# Reading a VH/VL interface on catechol 2,3-dioxygenase, one design at a time

The target is catechol 2,3-dioxygenase, a bacterial enzyme that opens aromatic rings.

Target sequence: MNITHASFVTLPVADQDRALRFYTEVLGFEVTADLDMPQGRWLQVAPKGAQTVFTLSGPGMGRGSGGVPREGGAEPGTTRGIMLVTTDVDADCERLAQAGVSVQGPDDLPWGRMAGFQDPDGNGLMLLTEAAQ

Starting binder, an antibody Fv: VH: EVQLQESGPSLVKPSQTLSLTCSVTGDSIIFGVLSWIRKFPGNKLEYMGYIDFSGITVYHPSLKSRISITRDTSKNQYYLQLNSVTTEDTATYYCARLGRDYWGQGTSVTVSS VL: DIVLTQSPATLSVTPGDSVSLSCRASQSLSNRLHWYQQKSHESPRLLIKYASELLSGIPSRFSGSGSGTDFTLSINSVETEDFGMYFCQQMYSYLLTFGGGTKLEIK

Computed backbone of the complex, before any changes:
């Protein structure tokens, strides 16, 4: 197999501008793509230097022919299972709280110190400072 | 303030299934790693297992064939099911959030004919 | 399984005595060893995490030391409220285990 990395993960959002402000202004991500396409706005963000990016998918971007939402298209705020590695989960949680984001944790677990929160649309994101040694 | 509370039967007959509920208030369980622990007569603790935020479970090997931990995030509850109980399963059962010092009060379960 | 061996099984003392409780692991845990206290009819209470980090609200007479395979919980000048069970727990493995416990009782 010649796979090298995951290209992107989709985060369904109701309002791409609101989501963009959250990911760039609160999380400090960079815009990696912002293109007007016939099917809708193609908007991607990522931490600086990351290979895997996040697609902030708005209403209609997942639509098939005839404007019908694609089969299995996700409602805004439904993504779970995103784990973001951070060097300092406690400092990140403090910044999130200052920005009005409700944070759960941090918890001390066998794989590290972890916290969770939701973006403005309700997508679940987790922060992990990996276990030492 | 976060609170955990166990509920379920205090008496179960051998060979039946023990079913317990942990109800959580004051915080969502969406991102929690949610565990069950039991204390035997004689003051021994056993970490029975946990369910993580993705629904992946880790169980004590001695219980693996009989235990199930599940959750319902919409009710903010998670559950223990222990099949084919014997008198050796008599214990106080605790629910707890792994990685934080949040414990239920414990519920005493006796397995007896 | 990582086996944690606590000693002594029972420790009888007079209030004001200073004591040390031992926990020995079957393999190196680095510092991923926690200490719990459990009084009669209460749930366990976390005292110390990562071998030596005292939790907020825990009296400063409690301290922890050790790394690798040998860990110690120390209580400087035992108070009457300290009697009960003490357990070590490892969080090195995904399969968490407790030690057998030490009962701290009044002489």
């Amino acid at each position: 197999m010649n796979i090298t990395h995951a290209s992107f993960v989709t985060l369904p959002v109701a309002d791409q501008d609101r989501a963009l402000r959250f990911y760039t202004e609160v999380l400090g991500f960079e815009v990696t793509a912002d293109l007007d396409m016939p099917q809708g706005r193609w908007l991607q963000v990522a931490p600086k230097g990351a290979q895997t990016v996040f697609t902030l998918s708005g209403p209609g971007m997942g639509r098939g022919s005839g404007g019908v939402p694609r089969e299995g298209g996700a409602e805004p705020g439904t993504t779970r299972g995103i784990m973001l590695v951070t060097t300092d989960v406690d400092a990140d949680c403090e910044r999130l709280a200052q920005a009005g984001v409700s944070v759960q944790g941090p918890d001390d677990l066998p794989w590290g110190r972890m916290a969770g929160f939701q973006d403005p649309d309700g997508n679940g994101l987790m922060l992990l400072t990996e276990a030492a040694q | 303030e976060v609170q955990l509370q166990e509920s379920g039967p205090s008496l179960v007959k051998p060979s039946q299934t023990l079913s317990l509920t942990c109800s959580v208030t004051g915080d969502s369980i969406i991102f929690g790693v949610l565990s069950w622990i039991r204390k035997f007569p004689g003051n021994k603790l056993e970490y029975m297992g946990y369910i993580d935020f993705s629904g992946i479970t880790v169980y004590h090997p001695s219980l693996k064939s009989r235990i199930s931990i599940t959750r319902d995030t919409s009710k903010n509850q998670y559950y223990l099911q222990l099949n084919s109980v014997t008198t050796e399963d008599t214990a106080t059962y605790y629910c707890a959030r792994l990685g934080r010092d949040y414990w239920g009060q414990g519920t005493s379960v006796t397995v007896s004919s | 399984d990582i086996v944690l061996t606590q000693s002594p099984a029972t420790l009888s003392v007079t209030p004001g005595d200073s004591v040390s409780l031992s926990c020995r692991a079957s393999q190196s845990l680095s510092n991923r060893l926690h200490w719990y206290q459990q009084k009669s009819h209460e749930s366990p209470r976390l005292l110390i995490k990562y071998a030596s980090e005292l939790l907020s609200g825990i009296p400063s007479r409690f301290s922890g030391s050790g790394s690798g395979t040998d860990f110690t919980l120390s209580i400087n000048s035992v108070e009457t409220e300290d009697f009960g069970m003490y357990f070590c727990q490892q969080m090195y493995s995904y399969l968490l285990t407790f030690g057998g416990g030490t009962k701290l009782e009044i002489k």

Residues are numbered sequentially along each chain. Every structure here is a computed prediction, and each verdict on binding is inferred from those models, not measured at the bench.

The site combines a greasy surface (Met83, Leu109, Trp111, Met114, Phe117, Met126) with polar and charged neighbors: Arg80, Gln104, Asp107, Asp108, Arg113 and Gln118. In the starting model, VH Phe31 and Phe53 covered much of the greasy part. VH Arg97 and VL Lys49 paired with the target's Asp107 and Asp108. VL Met91 and Tyr94 rested near its Pro110.

Each design below was built on the incumbent, the best design up to that point.

## 1. VH F31I/G99L

Phe31 sat against the target's Gln104, Gly116, Phe117, Gln118, Gly124 and Met126. Gly99 made a backbone-to-backbone hydrogen bond with Asp108. Against the incumbent, F31I/G99L was predicted to lose on binding by a wide margin, so the starting design stayed in place. The model gave no reliable placement for either new side chain. A plausible reason is that isoleucine offers less surface than phenylalanine, while leucine adds bulk where there had been none; the two effects cannot be separated.

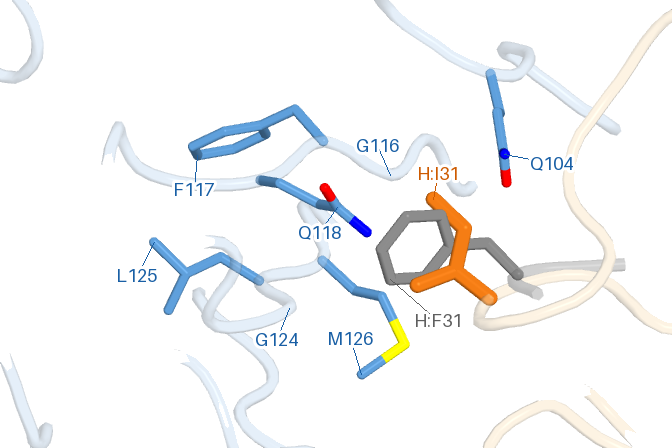
VH F31I in close-up, with the old side chain in gray, the new one in orange and target residues, including Gln104, Phe117 and Met126, in blue. Dashes in these pictures mark polar contacts in a single prediction; the text goes by what most predictions agree on, which may be fewer bonds.

## 2. VH G99D with VL R32E/K49Y

VH Gly99 held its backbone hydrogen bond to the target's Asp108. VL Arg32 hydrogen-bonded to the backbone of Pro110, and VL Lys49 formed a salt bridge with Asp108, though close to the like-charged Arg113. The binder carrying all three mutations was predicted to underperform the incumbent badly, and it was dropped. Its contacts could not be read with confidence. The likely problem is charge: the mutations added two acids and removed two basic residues near the target's Asp107 and Asp108.

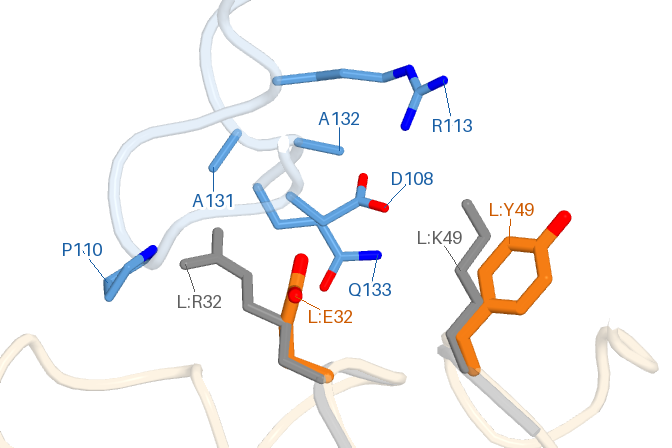
VL R32E and K49Y laid onto the earlier design's pose, near the target's Asp108, Pro110 and Arg113.

## 3. VH I30E/F53Y

Ile30 made only slight contact with the target's Arg80, Gln104 and Gln118. Phe53 lay against Met83, Trp111, Met114 and Met126. In this binder, I30E/F53Y was predicted to boost binding, and the pair became the new incumbent. Glu30 now formed a salt bridge with Arg80 and a hydrogen bond to Gln118. Tyr53 kept all of Phe53's contacts and added a hydrogen bond to Trp111. Both changes probably helped by adding polar interactions without giving up greasy contact, but they were not tested apart.

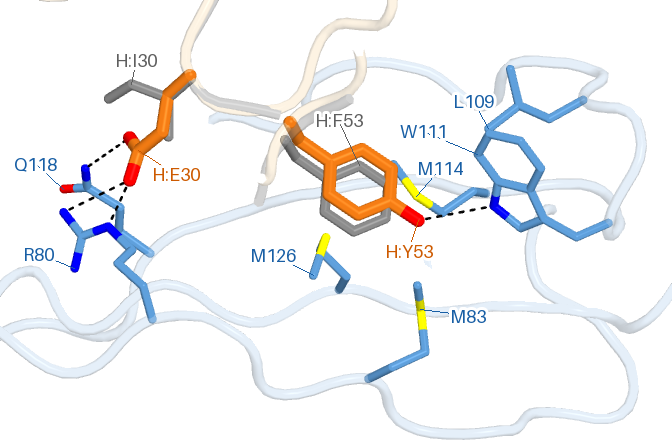
VH I30E and F53Y beside the target's Arg80, Trp111, Met114 and Gln118.

## 4. VH F31W with VL L96R

VH Phe31 retained its broad contacts, and its backbone now hydrogen-bonded to the target's Gln104. VL Leu96 only grazed Pro110. Under F31W/L96R, the interface was expected to become much weaker, and the incumbent stood. Neither new side chain could be placed dependably. Tryptophan is aromatic but larger than phenylalanine, so it may have been too big for the space; the new arginine could equally have contributed.

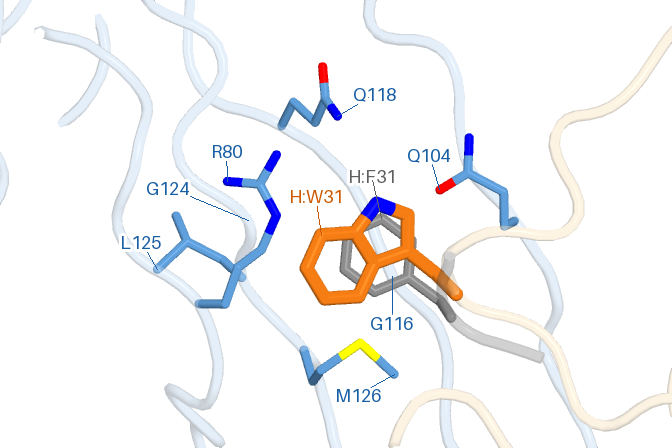
VH F31W near the target's Gln104, Gly116, Gln118 and Met126.

## 5. VH V33I/Y50V/R100K

Val33 touched the target's Leu109 and Trp111, and Tyr50 lightly brushed Trp111. Arg100 lay against Asp107 and hydrogen-bonded to the backbone of Gly105. Against the incumbent, this triple mutation was predicted to lose heavily, and it was not kept. Ile33 preserved the old contacts, but Val50 had no steady one. Lys100 shifted to Gly105 and the backbone of Pro106, and VH Tyr53 lost its contact and hydrogen bond with Trp111. The weakened hold on Trp111 is a reasonable suspect, though no single mutation can be blamed.

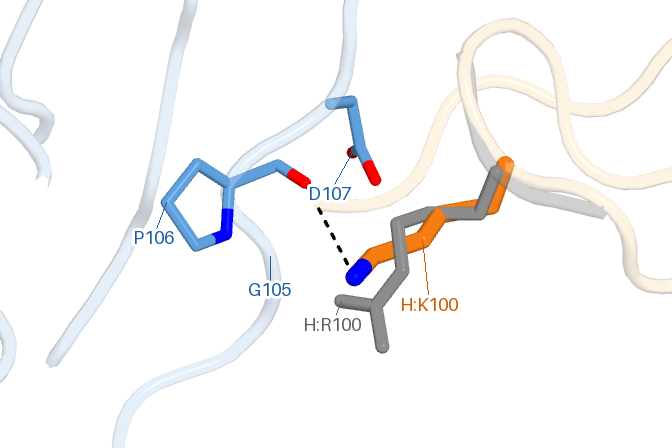
VH R100K beside the target's Gly105, Pro106 and Asp107.

## 6. VH F31L/L98F

Phe31 made the same broad contacts as before, and Leu98 rested on the target's Leu109. The binder carrying F31L/L98F was predicted to fall far short of the incumbent, which was retained. The modelled contacts were too uncertain to interpret. Leucine is greasy but lacks an aromatic ring, so it may have covered the surface around Gln104 and Met126 less well. The larger Phe98 may also have mattered.

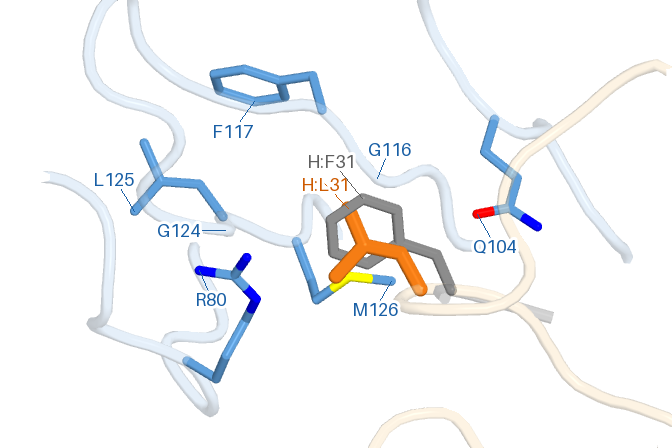
VH F31L near the target's Gln104, Gly116, Phe117 and Met126.

## 7. VH E30N/F31Q/G99R

Glu30 paired with the target's Arg80 and hydrogen-bonded to Gln118. Phe31 covered its usual greasy patch, and Gly99 held its backbone bond to Asp108. In this binder, the three mutations together were predicted to reduce binding sharply, so none was carried forward. No trustworthy contacts emerged for the new residues. Asparagine has no charge to offer Arg80, and glutamine is a polar substitute for a greasy ring, so losses at both positions are likely.

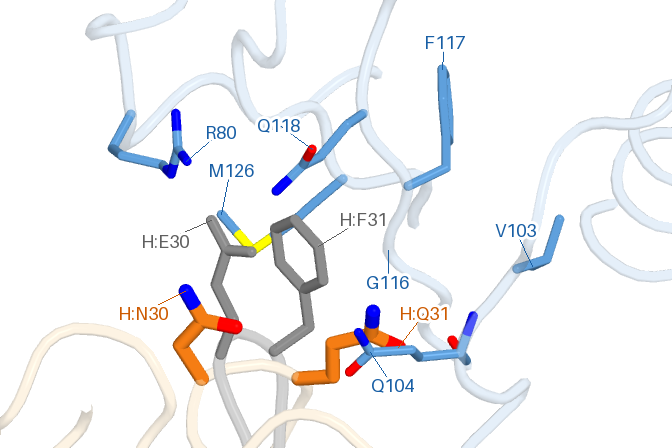
VH E30N and F31Q laid onto the earlier design's pose, near the target's Arg80, Gln104, Phe117 and Gln118.

## 8. VH Y50V/R97K

Tyr50 brushed the target's Trp111, while Arg97 formed a salt bridge with Asp107. Under Y50V/R97K, the interface was predicted to become much weaker, and the incumbent remained. Val50 had no steady contact, and Lys97 scarcely reached Asp107. VH Arg100 picked up a salt bridge with Asp107 but gave up its hydrogen bond to Gly105, and Tyr53 lost its bond to Trp111. Lysine keeps the positive charge, so charge alone was apparently not enough at position 97.

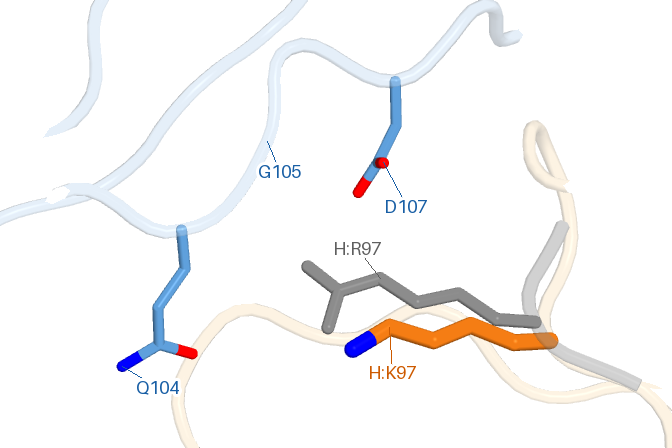
VH R97K beside the target's Gln104, Gly105 and Asp107.

## 9. VH F31L/D52S

Phe31 was in its usual place, and Asp52 made marginal contact with the target's Trp111. Against the incumbent, F31L/D52S was predicted to lose by a large margin and was set aside. This time the model could be read: Leu31 touched only Gln104, Gly116 and Met126, losing Phe117, Gln118 and Gly124. Ser52 had no steady contact. Hydrogen bonds from VH Glu30, VH Tyr53 and VL Arg32 also disappeared, while the backbone of VH Ser28 gained one to Gln104. The smaller leucine side chain probably accounts for part of the loss.

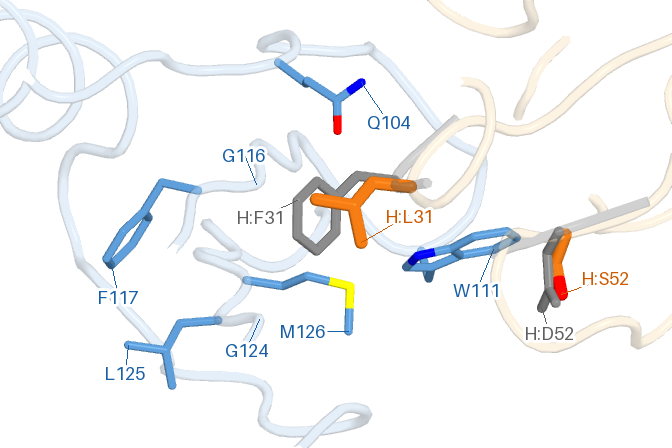
VH F31L and D52S near the target's Gln104, Trp111, Phe117 and Met126.

## 10. VH Y53N with VL Y50S

VH Tyr53 spanned the target's Met83, Trp111, Met114 and Met126 and hydrogen-bonded to Trp111. VL Tyr50 touched Asp108 and hydrogen-bonded to it. The binder with both mutations was predicted to underperform the incumbent, and it was rejected. Asn53 kept only Met114 and Met126, and VL Ser50 reached nothing steadily, although VH Asp52 moved onto Trp111. Two tyrosines had been replaced by small polar residues, which probably left less contact surface.

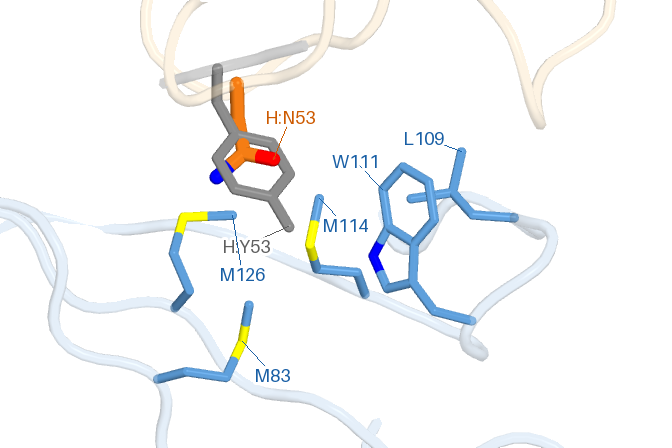
VH Y53N near the target's Met83, Trp111, Met114 and Met126.

## 11. VH G32A/L98M with VL Y94S

VH Gly32 barely met the target's Gln104, and VH Leu98 rested on Leu109. VL Tyr94 lay against Pro110 and Trp111. In this binder, the three mutations together were predicted to improve binding, and they were carried forward. Met98 kept Leu109 and added Pro110, whereas VL Ser94 retained only a faint touch on Pro110. Ala32 made no steady contact, and VH Phe31 lost Gln118. The longer, flexible methionine may have compensated for the missing tyrosine, but that is only an inference.

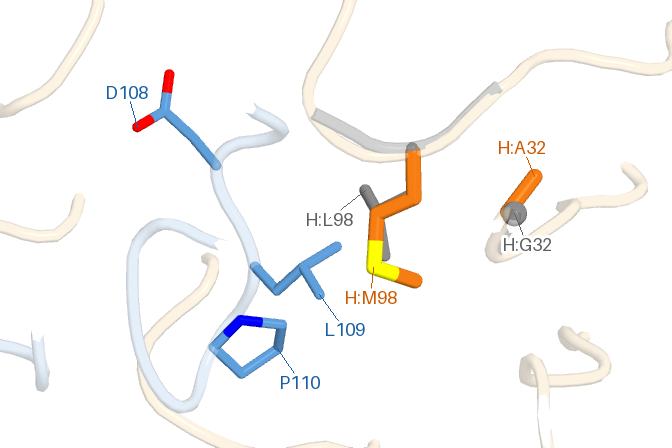
VH G32A and L98M near the target's Asp108, Leu109 and Pro110.

## 12. VH S28L/G99D

The backbone of Ser28 hydrogen-bonded to the target's Gln104, and Gly99 shared a backbone hydrogen bond with Asp108. Under S28L/G99D, the interface was expected to become weaker, so the incumbent was unchanged. Leu28 kept its backbone bond, but Asp99 lost the one to Asp108 and placed a second negative charge close to it. That repulsion is the likeliest cause. VH Glu30 also lost its bond to Gln118, while Phe31 regained contact there.

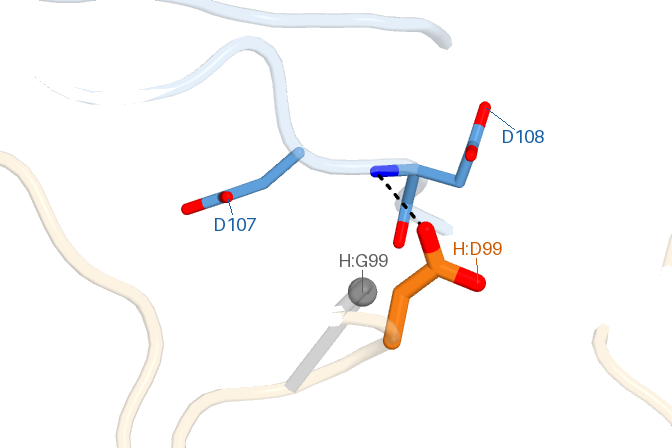
VH G99D beside the target's Asp107 and Asp108.

## 13. VH L34W with VL Y92F

VH Leu34 had no steady contact with the target, and VL Tyr92 only skimmed Pro110. Against the incumbent, L34W/Y92F was predicted to win on binding, and both mutations were kept. Neither new residue gained a direct contact of note. Elsewhere, VH Phe31 reached Arg80 and Gln118 but lost Phe117, Arg100 added a hydrogen bond to the backbone of Pro106, and Glu30 lost its bond to Gln118. These mixed shifts do not clearly explain the gain.

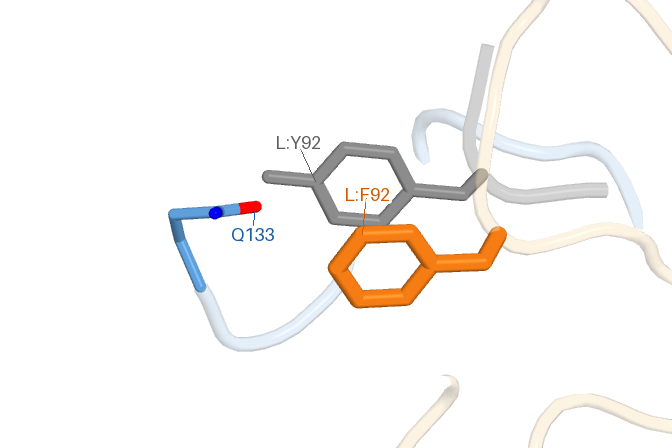
VL Y92F near the target's Gln133.

## 14. VH E30Q/Y53D

Glu30 held its salt bridge with the target's Arg80, and Tyr53 covered Met83, Trp111, Met114 and Met126 with a hydrogen bond to Trp111. The binder carrying E30Q/Y53D was predicted to underperform the incumbent, and it was not adopted. Gln30 kept a hydrogen bond to Arg80 but no opposite charge, and Asp53 touched only Met114 and Met126. A small, charged side chain is probably a poor match for that greasy surface.

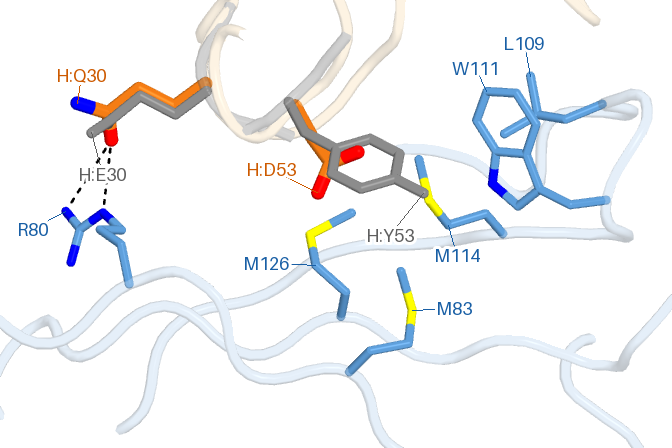
VH E30Q and Y53D near the target's Arg80, Met83, Trp111 and Met114.

## The final design

The best design was therefore the one carrying VH I30E/G32A/L34W/F53Y/L98M and VL Y92F/Y94S. It was predicted to bind far better than the starting design, with a confidently modelled interface.

Final binder: VH: EVQLQESGPSLVKPSQTLSLTCSVTGDSIEFAVWSWIRKFPGNKLEYMGYIDYSGITVYHPSLKSRISITRDTSKNQYYLQLNSVTTEDTATYYCARMGRDYWGQGTSVTVSS VL: DIVLTQSPATLSVTPGDSVSLSCRASQSLSNRLHWYQQKSHESPRLLIKYASELLSGIPSRFSGSGSGTDFTLSINSVETEDFGMYFCQQMFSSLLTFGGGTKLEIK

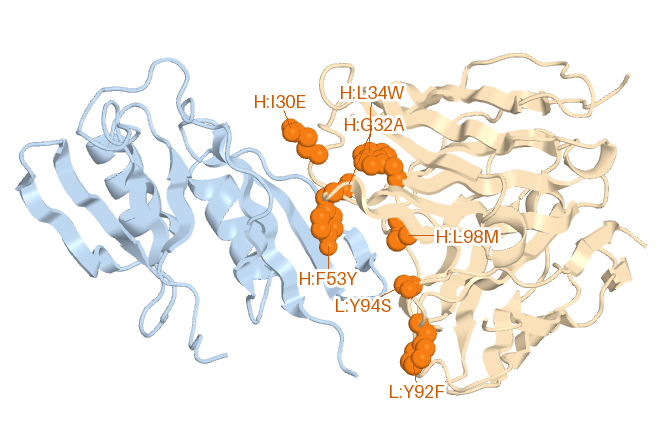
The whole final complex, with the target in pale blue, the binder in pale orange and side chains that differ from the start as orange spheres.

## What this target wants from a binder

The predictions favor phenylalanine at VH 31, against the surface running from Gln104 to Met126. Isoleucine, leucine, glutamine and tryptophan all appeared in designs that fared much worse, though always alongside other mutations. At VH 53 they favor a large aromatic residue, with tyrosine able to add a hydrogen bond to Trp111; asparagine and aspartate gave up contacts there.

At VH 30, glutamate suits Arg80, and its charge seems worth keeping. Arginine at VH 97 and VH 100 and lysine at VL 49 suit the acidic pair Asp107 and Asp108. Swapping either arginine for lysine coincided with a large predicted loss, but never in isolation. VH 99 is best left as glycine: leucine, aspartate and arginine all came with losses, and an acid there faces Asp108.

Methionine at VH 98 fits the greasy stretch of Leu109 and Pro110, and tyrosine at VH 50 and VL 50 looks worth keeping. VL 94 appears more forgiving, since serine was tolerated in an improved design. The benefit of VH L34W with VL Y92F remains unexplained, a reminder that residues with little or no target contact may still matter.

Overall, the predictions advise against shrinking the aromatic residues at VH 31 and 53, adding acids beside Asp107 and Asp108, or trading away the charge that meets Arg80.